# Recognition of enamine deaminase RidA by a nanobody

This site on the enamine deaminase RidA from *Mesorhabditis* mixes acidic and basic side chains with exposed backbone and small nonpolar patches. A binder must make up for the water it displaces from the polar groups while fitting an uneven surface of helix, strand and loop.

Target sequence: MKRVINSSKVPSISAPLSQAIQAGDFIFVSGQVGRESNGDLGKTVERQVELALRHIESILHEVGATMENVVKVSVWLADIKSAPSMNLIYKKFFSNNPPARAAYQVAKLPMDACVEIEAIAHLPKKSKL

Starting nanobody: QVQLVESGGGLAKPGGSLRLSCVATGTVGKMRYMGWYRQAPGKDRELVAEISLTRYTTYADSVKGRFTISRDDAKNAVYLQMSDLKSEDTAVYYCNIEVYRSSRGFGYYDSYWGQGTRVTVSS

Modelled complex:
């Protein structure tokens, strides 16, 4: 059974998607572009990375998961030359035992964004509580 | 520890109504999902309805339009309003509550079950 996850702290989008879906112990977070609270893209690639990762964190917090629960990240860049700038911000969110990751350049992103980031998290059940 | 106390079951006639209640007591913490499951004799336990912290609801197809789930976080309670009851709704109804937990910033959850409350629908 799949469970829909929504956070009011993340700008809404009019598209046929959920912010995240939990199926079993795994949470699949939709790709996030770095939008400010008013819906506008962040002005730099660094700001867009920060916003995208903060959105993922907010979505995970709705169900008691944190960035420590993330096991896989995909980073889509409009320009692969931005990868060093992306990594500078990224490492602030994933400091210990970072998740598996793919990063690569794409032809175009929604809203002409510089970056889009998706994540998969594992939220274990602890039976002895 | 968390304990769940269910009430509101009983005998109803077809077309009738019942309201199930489930109250969590103890070291409840923050509840993520609250829901009702049911198990008819000889059948597997199935989800009837669940409600998230943000009031997102999911219903089994067989009860859509007839049952309504709600939650009251101040009372640590979840409710199931059952209307237009049918004989196929006869089952033991179980409350389920999932609770957020964390350890050193790592999230996990626990799940608690009530003892069950019997609902019988017969003419």
């Amino acid at each position: 059974m799949k469970r829909v996850i929504n956070s009011s702290k993340v700008p809404s989008i009019s598209a046929p998607l959920s912010q995240a879906i939990q199926a079993g112990d795994f949470i699949f977070v939709s790709g996030q572009v770095g939008r400010e609270s008013n819906g506008d893209l962040g002005k730099t690639v660094e700001r867009q990375v920060e916003l995208a990762l903060r959105h993922i964190e907010s979505i995970l917090h709705e169900v008691g998961a944190t960035m420590e629960n993330v096991v896989k990240v995909s980073v889509w860049l409009a320009d692969i030359k931005s990868a060093p700038s992306m990594n500078l911000i990224y490492k602030k969110f994933f400091s210990n035992n970072p998740p598996a990751r793919a990063a690569y350049q794409v032809a175009k992103l929604p809203m002409d964004a510089c970056v889009e980031i998706e994540a998969i998290a594992h939220l274990p059940k602890k039976s002895k509580l | 520890q968390v304990q769940l106390v269910e009430s509101g079951g009983g005998l109803a006639k077809p077309g009738g109504s019942l309201r199930l209640s489930c109250v969590a007591t103890g070291t409840v913490g923050k509840m993520r999902y609250m829901g009702w499951y049911r198990q008819a004799p000889g059948k597997d336990r199935e989800l009837v309805a669940e409600i998230s912290l943000t009031r997102y609801t999911t219903y089994a197809d067989s009860v859509k339009g007839r049952f309504t789930i709600s939650r009251d976080d101040a009372k640590n309670a979840v409710y199931l309003q059952m209307s237009d009851l049918k004989s196929e709704d006869t089952a033991v109804y179980y409350c389920n509550i999932e609770v957020y937990r964390s350890s050193r910033g790592f999230g996990y959850y626990d799940s608690y079950w009530g003892q069950g409350t019997r609902v019988t629908v017969s003419s």

All structures and binding changes described here are computational predictions rather than observations. Numbering is sequential along each chain, not by an antibody scheme. Mutations are always in the nanobody, and each variant is compared with the reference, the best design up to that point.

## 1. E50W

As a variant of the starting design, E50W is predicted to be a far weaker binder. In CDR2, Glu50 lies against the target's Arg3 and forms a salt bridge with it. Tryptophan removes the charge and adds bulk, and either could be responsible; the variant has no reliably modelled pose to examine. Glu50 stays.

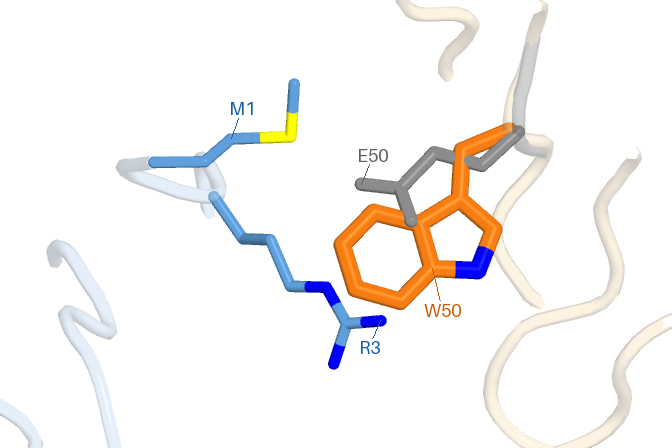
E50W near target Met1 and Arg3, laid onto the earlier design's pose, with the old side chain gray, the new one orange and target residues blue. In every panel, a dashed line is a polar contact in that particular model; some don't hold up in repeat predictions, and the text doesn't count them.

## 2. R32V/F106Y/Y109R

Introduced into the reference, R32V/F106Y/Y109R produces a predicted gain in binding. In CDR1, Val32 gives up the arginine's hydrogen bonds to target Gln22 and Val63, but still touches Val63 and removes a positive charge from beside Arg3.

In CDR3, the hydroxyl added at position 106 brings hydrogen bonds to the side chain and backbone of target His122. Arg109 turns a hydrogen bond with target Asp25 into a salt bridge and preserves backbone pairing with Pro124 and Lys126, although it sits near the like charges of Arg3 and Lys125. The contributions cannot be separated, and all three mutations enter the reference.

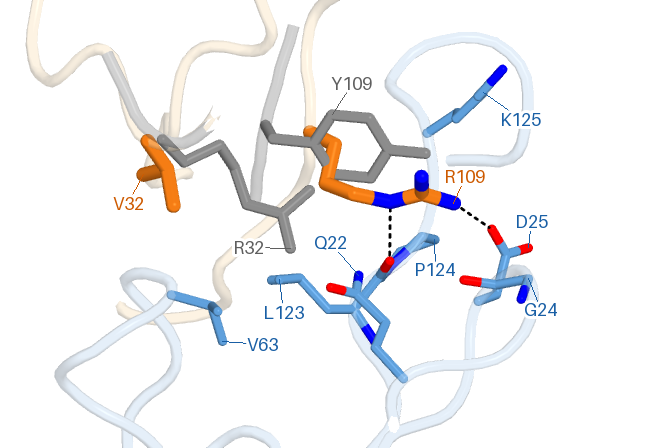
Y109R and R32V with target Gln22, Asp25, Val63 and Leu123 to Lys125.

## 3. Y100V

The Y100V variant is a better binder than the reference in the model. Tyr100 in CDR3 rests on target Gly64 and Leu123; valine keeps these contacts and also meets Val63. A compact, branched side chain probably suits this nonpolar patch better than a long aromatic one. Val100 is carried forward.

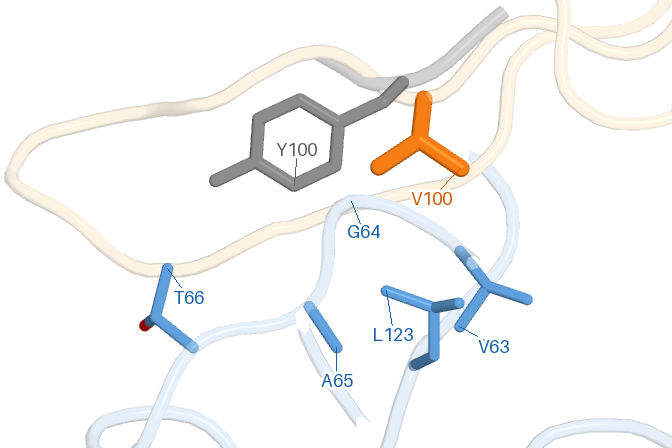
Y100V with target Val63 to Thr66 and Leu123.

## 4. V28I

The binder is altered by V28I, and its predicted grip stays about the same. Neither side chain at this CDR1 position makes lasting contact with the target, so the extra carbon has little to act on. Val28 remains.

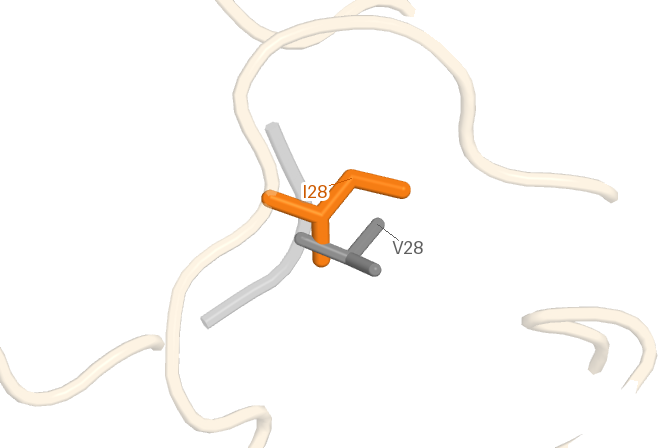
V28I, with no target residue close enough to be drawn.

## 5. V100I

V100I is computed to be a weaker binder than the reference. Isoleucine retains contact with target Gly64 but loses Val63 and Leu123. Since tyrosine also ranks below valine, this CDR3 position appears to depend on close fit more than on nonpolar area. Val100 stays.

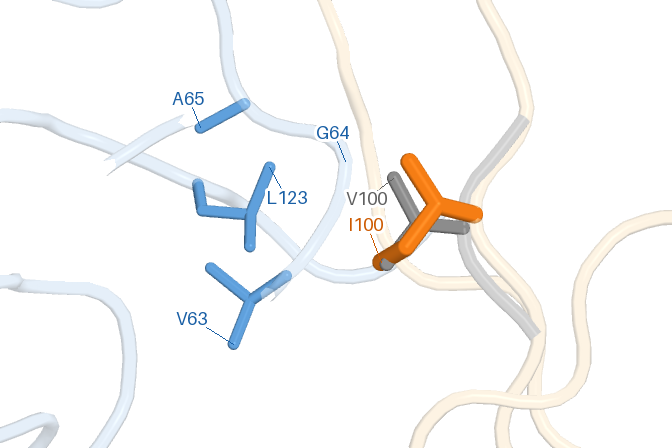
V100I with target Val63, Gly64, Ala65 and Leu123.

## 6. G105D

G105D produces a predicted loss in binding. The CDR3 backbone here still hydrogen-bonds to target Thr66, but the new carboxylate lies against Glu68. Neighbouring negative charges, or the loss of glycine's conformational freedom, may explain the cost. Gly105 is kept.

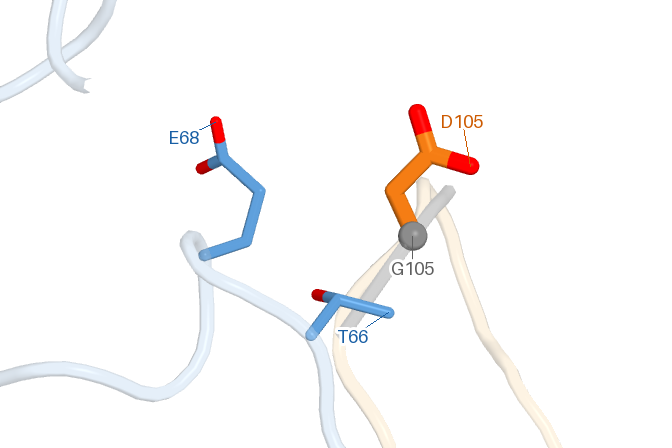
G105D with target Thr66 and Glu68.

## 7. L53S/S102Q/D110E

The L53S/S102Q/D110E variant is modelled as a better binder than the reference. Leu53 in CDR2 only grazes target Glu62, whereas serine hydrogen-bonds to its backbone. In CDR3, Gln102 reaches the backbone of target Gly64, where serine had no steady partner, and Glu110 maintains the aspartate's salt bridge to Lys126. The nanobody's Lys30 also trades a hydrogen bond to target His61 for contact with Gly64.

Satisfying exposed backbone is a plausible source of the gain, though no mutation is isolated. All three are adopted.

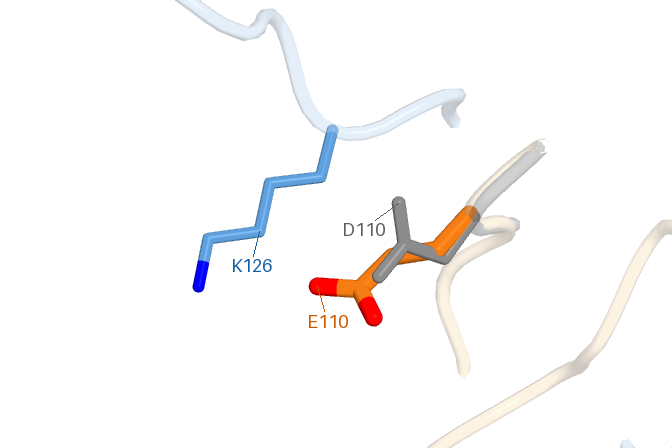
D110E with target Lys126.

## 8. Y33N/Y56S/Y106D

With Y33N/Y56S/Y106D, the predicted grip is greatly loosened. Asn33 in CDR1 still touches target Arg3 but lacks the tyrosine's hydrogen bond to Gln22. Ser56 in CDR2 loses Val4, and Asp106 in CDR3 loses Glu68, Asn69, His122 and Pro124. The nanobody's Gly105 and Gly107 also forfeit their backbone hydrogen bonds, although Gln102 gains one to target Asn69.

Short polar groups apparently cannot cover the surface spanned by these rings, but the loss cannot be apportioned. The tyrosines remain.

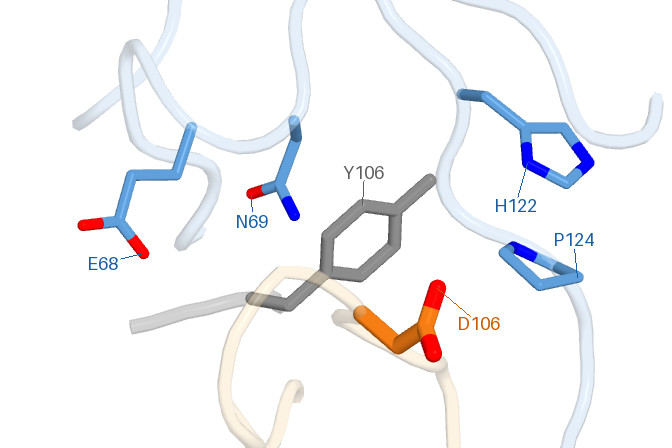
Y106D with target Glu68, Asn69, His122 and Pro124.

## 9. Y108S/E110D/Y112N

Y108S/E110D/Y112N is predicted to be a far weaker binder, and the model cannot place it with confidence. In the reference CDR3, Tyr108 lies along target Pro124 and Lys126, Glu110 pairs with Lys126, and Tyr112 has no stable target contact. Earlier references tolerate Asp110, so suspicion falls on the lost rings, particularly that of Tyr108. The variant is discarded.

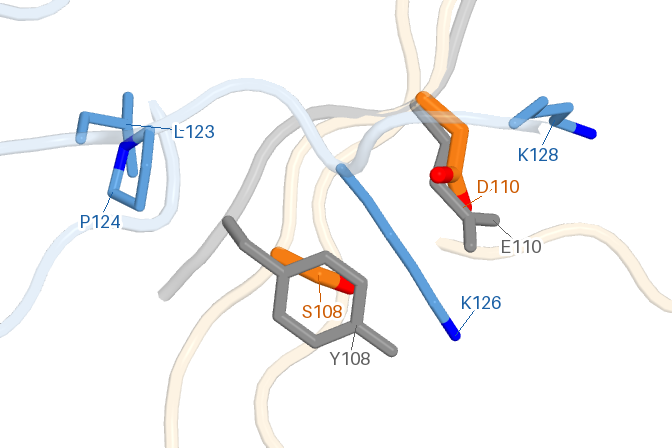
Y108S and E110D, laid onto the earlier design's pose, with target Leu123, Pro124, Lys126 and Lys128.

## 10. M31L/R101Y

M31L/R101Y brings a computed gain in binding. Position 31 in CDR1 makes no steady target contact before or after. In CDR3, Tyr101 replaces an unengaged arginine and settles against target Lys126; an aromatic ring is a suitable partner for lysine's hydrocarbon stem.

Nearby, the nanobody's Gln102 exchanges its hydrogen bond to Gly64 for contact with Thr66, Arg109 gains contact with Pro124, and Glu110 loses its salt bridge. Improved packing may outweigh the lost polar bonds. Both mutations join the reference.

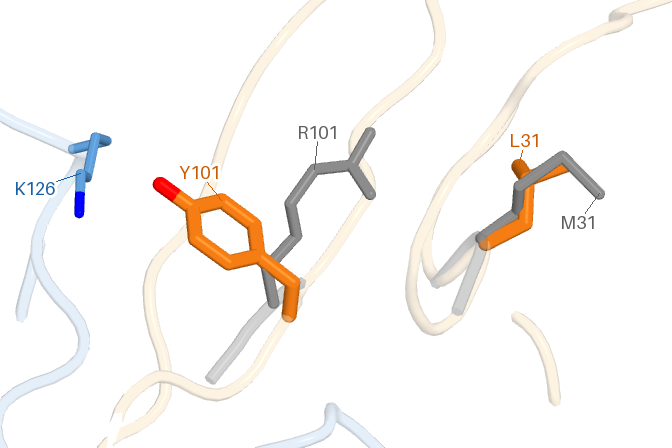
R101Y and M31L with target Lys126.

## 11. Y106P

The Y106P variant is a worse binder than the reference by prediction. Proline still touches target Glu68 and Asn69, but loses Pro124 and the hydrogen bonds to His122. Elsewhere in CDR3, Gly105 releases Thr66 and Tyr101 leaves Lys126. This single mutation supports a role for the tyrosine's reach and hydroxyl, though proline may also distort the loop. Tyr106 stays.

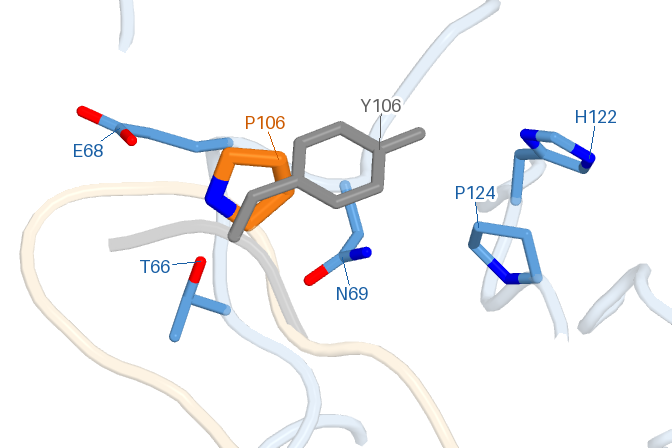
Y106P with target Thr66, Glu68, Asn69, His122 and Pro124.

## 12. R104G/S111D

R104G/S111D leaves the modelled grip essentially as it was. Neither original CDR3 residue engages the target steadily, nor does Gly104. Asp111 forms a salt bridge with target Lys125, yet there is no net benefit, perhaps because the ion pair barely repays the cost of displacing water. The reference is unchanged.

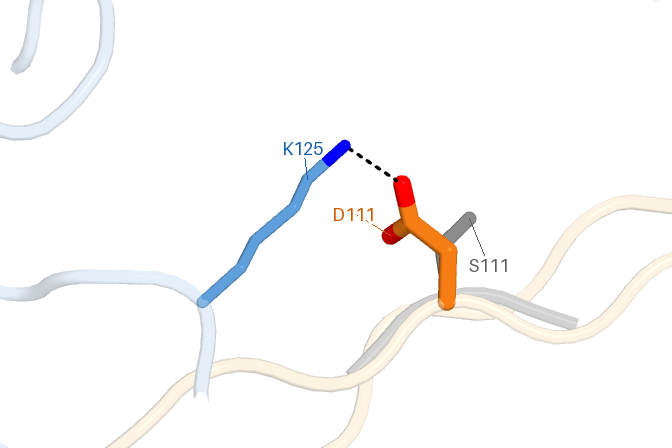
S111D with target Lys125.

## 13. Y106M/G107N/R109Q

Y106M/G107N/R109Q is expected to be a far weaker binder. Within CDR3, Met106 merely brushes target Glu68 and Asn69 and loses His122 and Pro124. Gln109 keeps the backbone pairing but gives up the salt bridge to Asp25. Asn107 adds a hydrogen bond to target Gly64, while contacts in CDR1 and CDR2 rearrange.

The lost ring and ion pair are likely causes, and a side chain at 107 may also strain the loop. None of these mutations is retained.

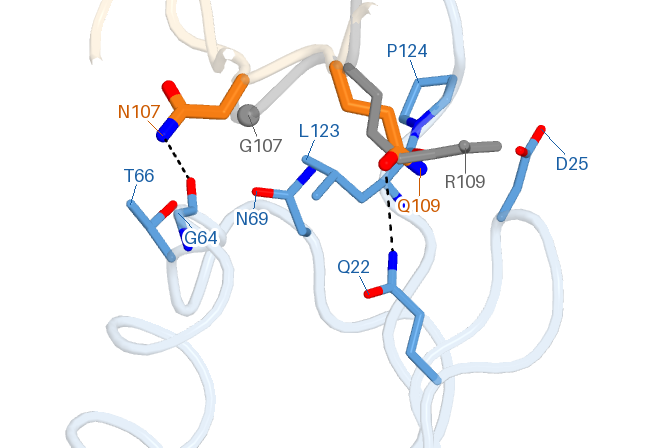
R109Q and G107N with target Asp25, Gly64, Asn69, Leu123 and Pro124.

## 14. V32T/G105S

V32T/G105S produces a predicted loss in binding. Thr32 in CDR1 still meets target Val63, now with a more polar side chain. Ser105 in CDR3 keeps the backbone bond to Thr66 and touches Glu68, while the nanobody's Tyr101 and Arg109 lose contact with Lys126 and Pro124, respectively. Together with G105D, this suggests that even a small side chain at 105 is unfavorable, although Thr32 may share the cost. Neither is kept.

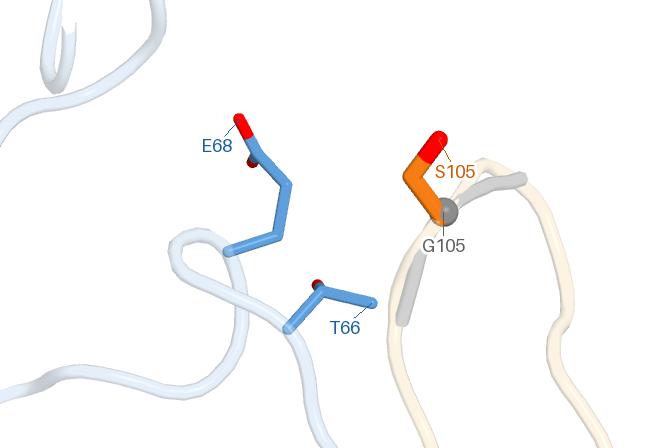
G105S with target Thr66 and Glu68.

## 15. G107H

The G107H variant is computed to be a far worse binder than the reference. Histidine preserves the backbone hydrogen bond to target Asn69 and adds contact with Thr66. However, the nanobody's Gln102 and Gly105 both lose Thr66, and Val100 loses Val63. The ring seems to displace its CDR3 neighbours, so Gly107 is retained.

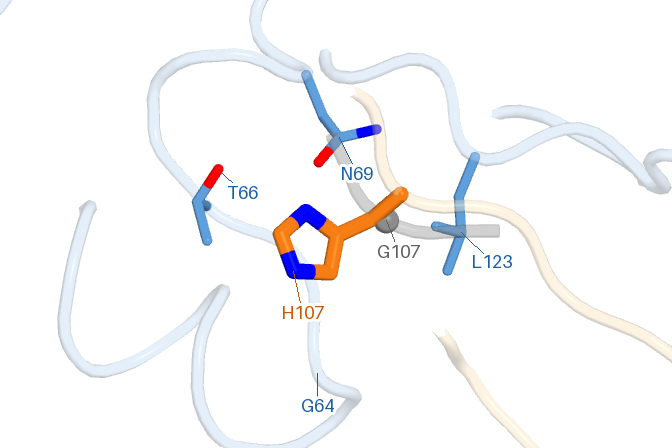
G107H with target Gly64, Thr66, Asn69 and Leu123.

## What the target asks of a binder

The best design overall is variant 10, which carries M31L/R32V/L53S/Y100V/R101Y/S102Q/F106Y/Y109R/D110E. It has a confidently modelled interface and is predicted to bind far better than the starting nanobody.

Final sequence: QVQLVESGGGLAKPGGSLRLSCVATGTVGKLVYMGWYRQAPGKDRELVAEISSTRYTTYADSVKGRFTISRDDAKNAVYLQMSDLKSEDTAVYYCNIEVVYQSRGYGYRESYWGQGTRVTVSS

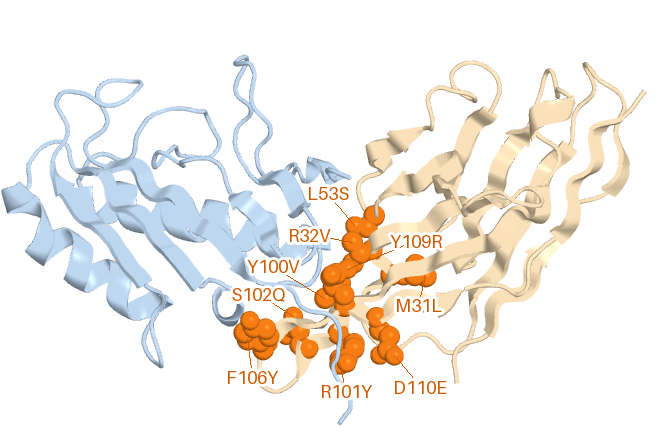
The final complex, with the target pale blue, the nanobody pale orange and side chains that differ from the start as orange spheres.

The predictions favor carboxylates facing the target's Arg3, supplied by Glu50 and Glu98, and compact valines at nanobody positions 32 and 100 against target Val63. Near the target's C-terminus, they favor Tyr106 reaching His122, aromatic rings at 101 and 108 along Lys126, and Arg109 pairing with Asp25 while its backbone binds Pro124 and Lys126. The nanobody's Tyr33, Ser53 and Tyr56 complete the interface at target Gln22, Glu62 and Val4. Several of these preferences rest only on combined mutations.

Glycines at 105 and 107 are favored where CDR3 runs close to target Thr66 and Asn69. The changes to avoid, by these predictions, are adding side chains there, enlarging Val100, replacing Glu50 with a bulky neutral residue, and trading the interface tyrosines for smaller groups.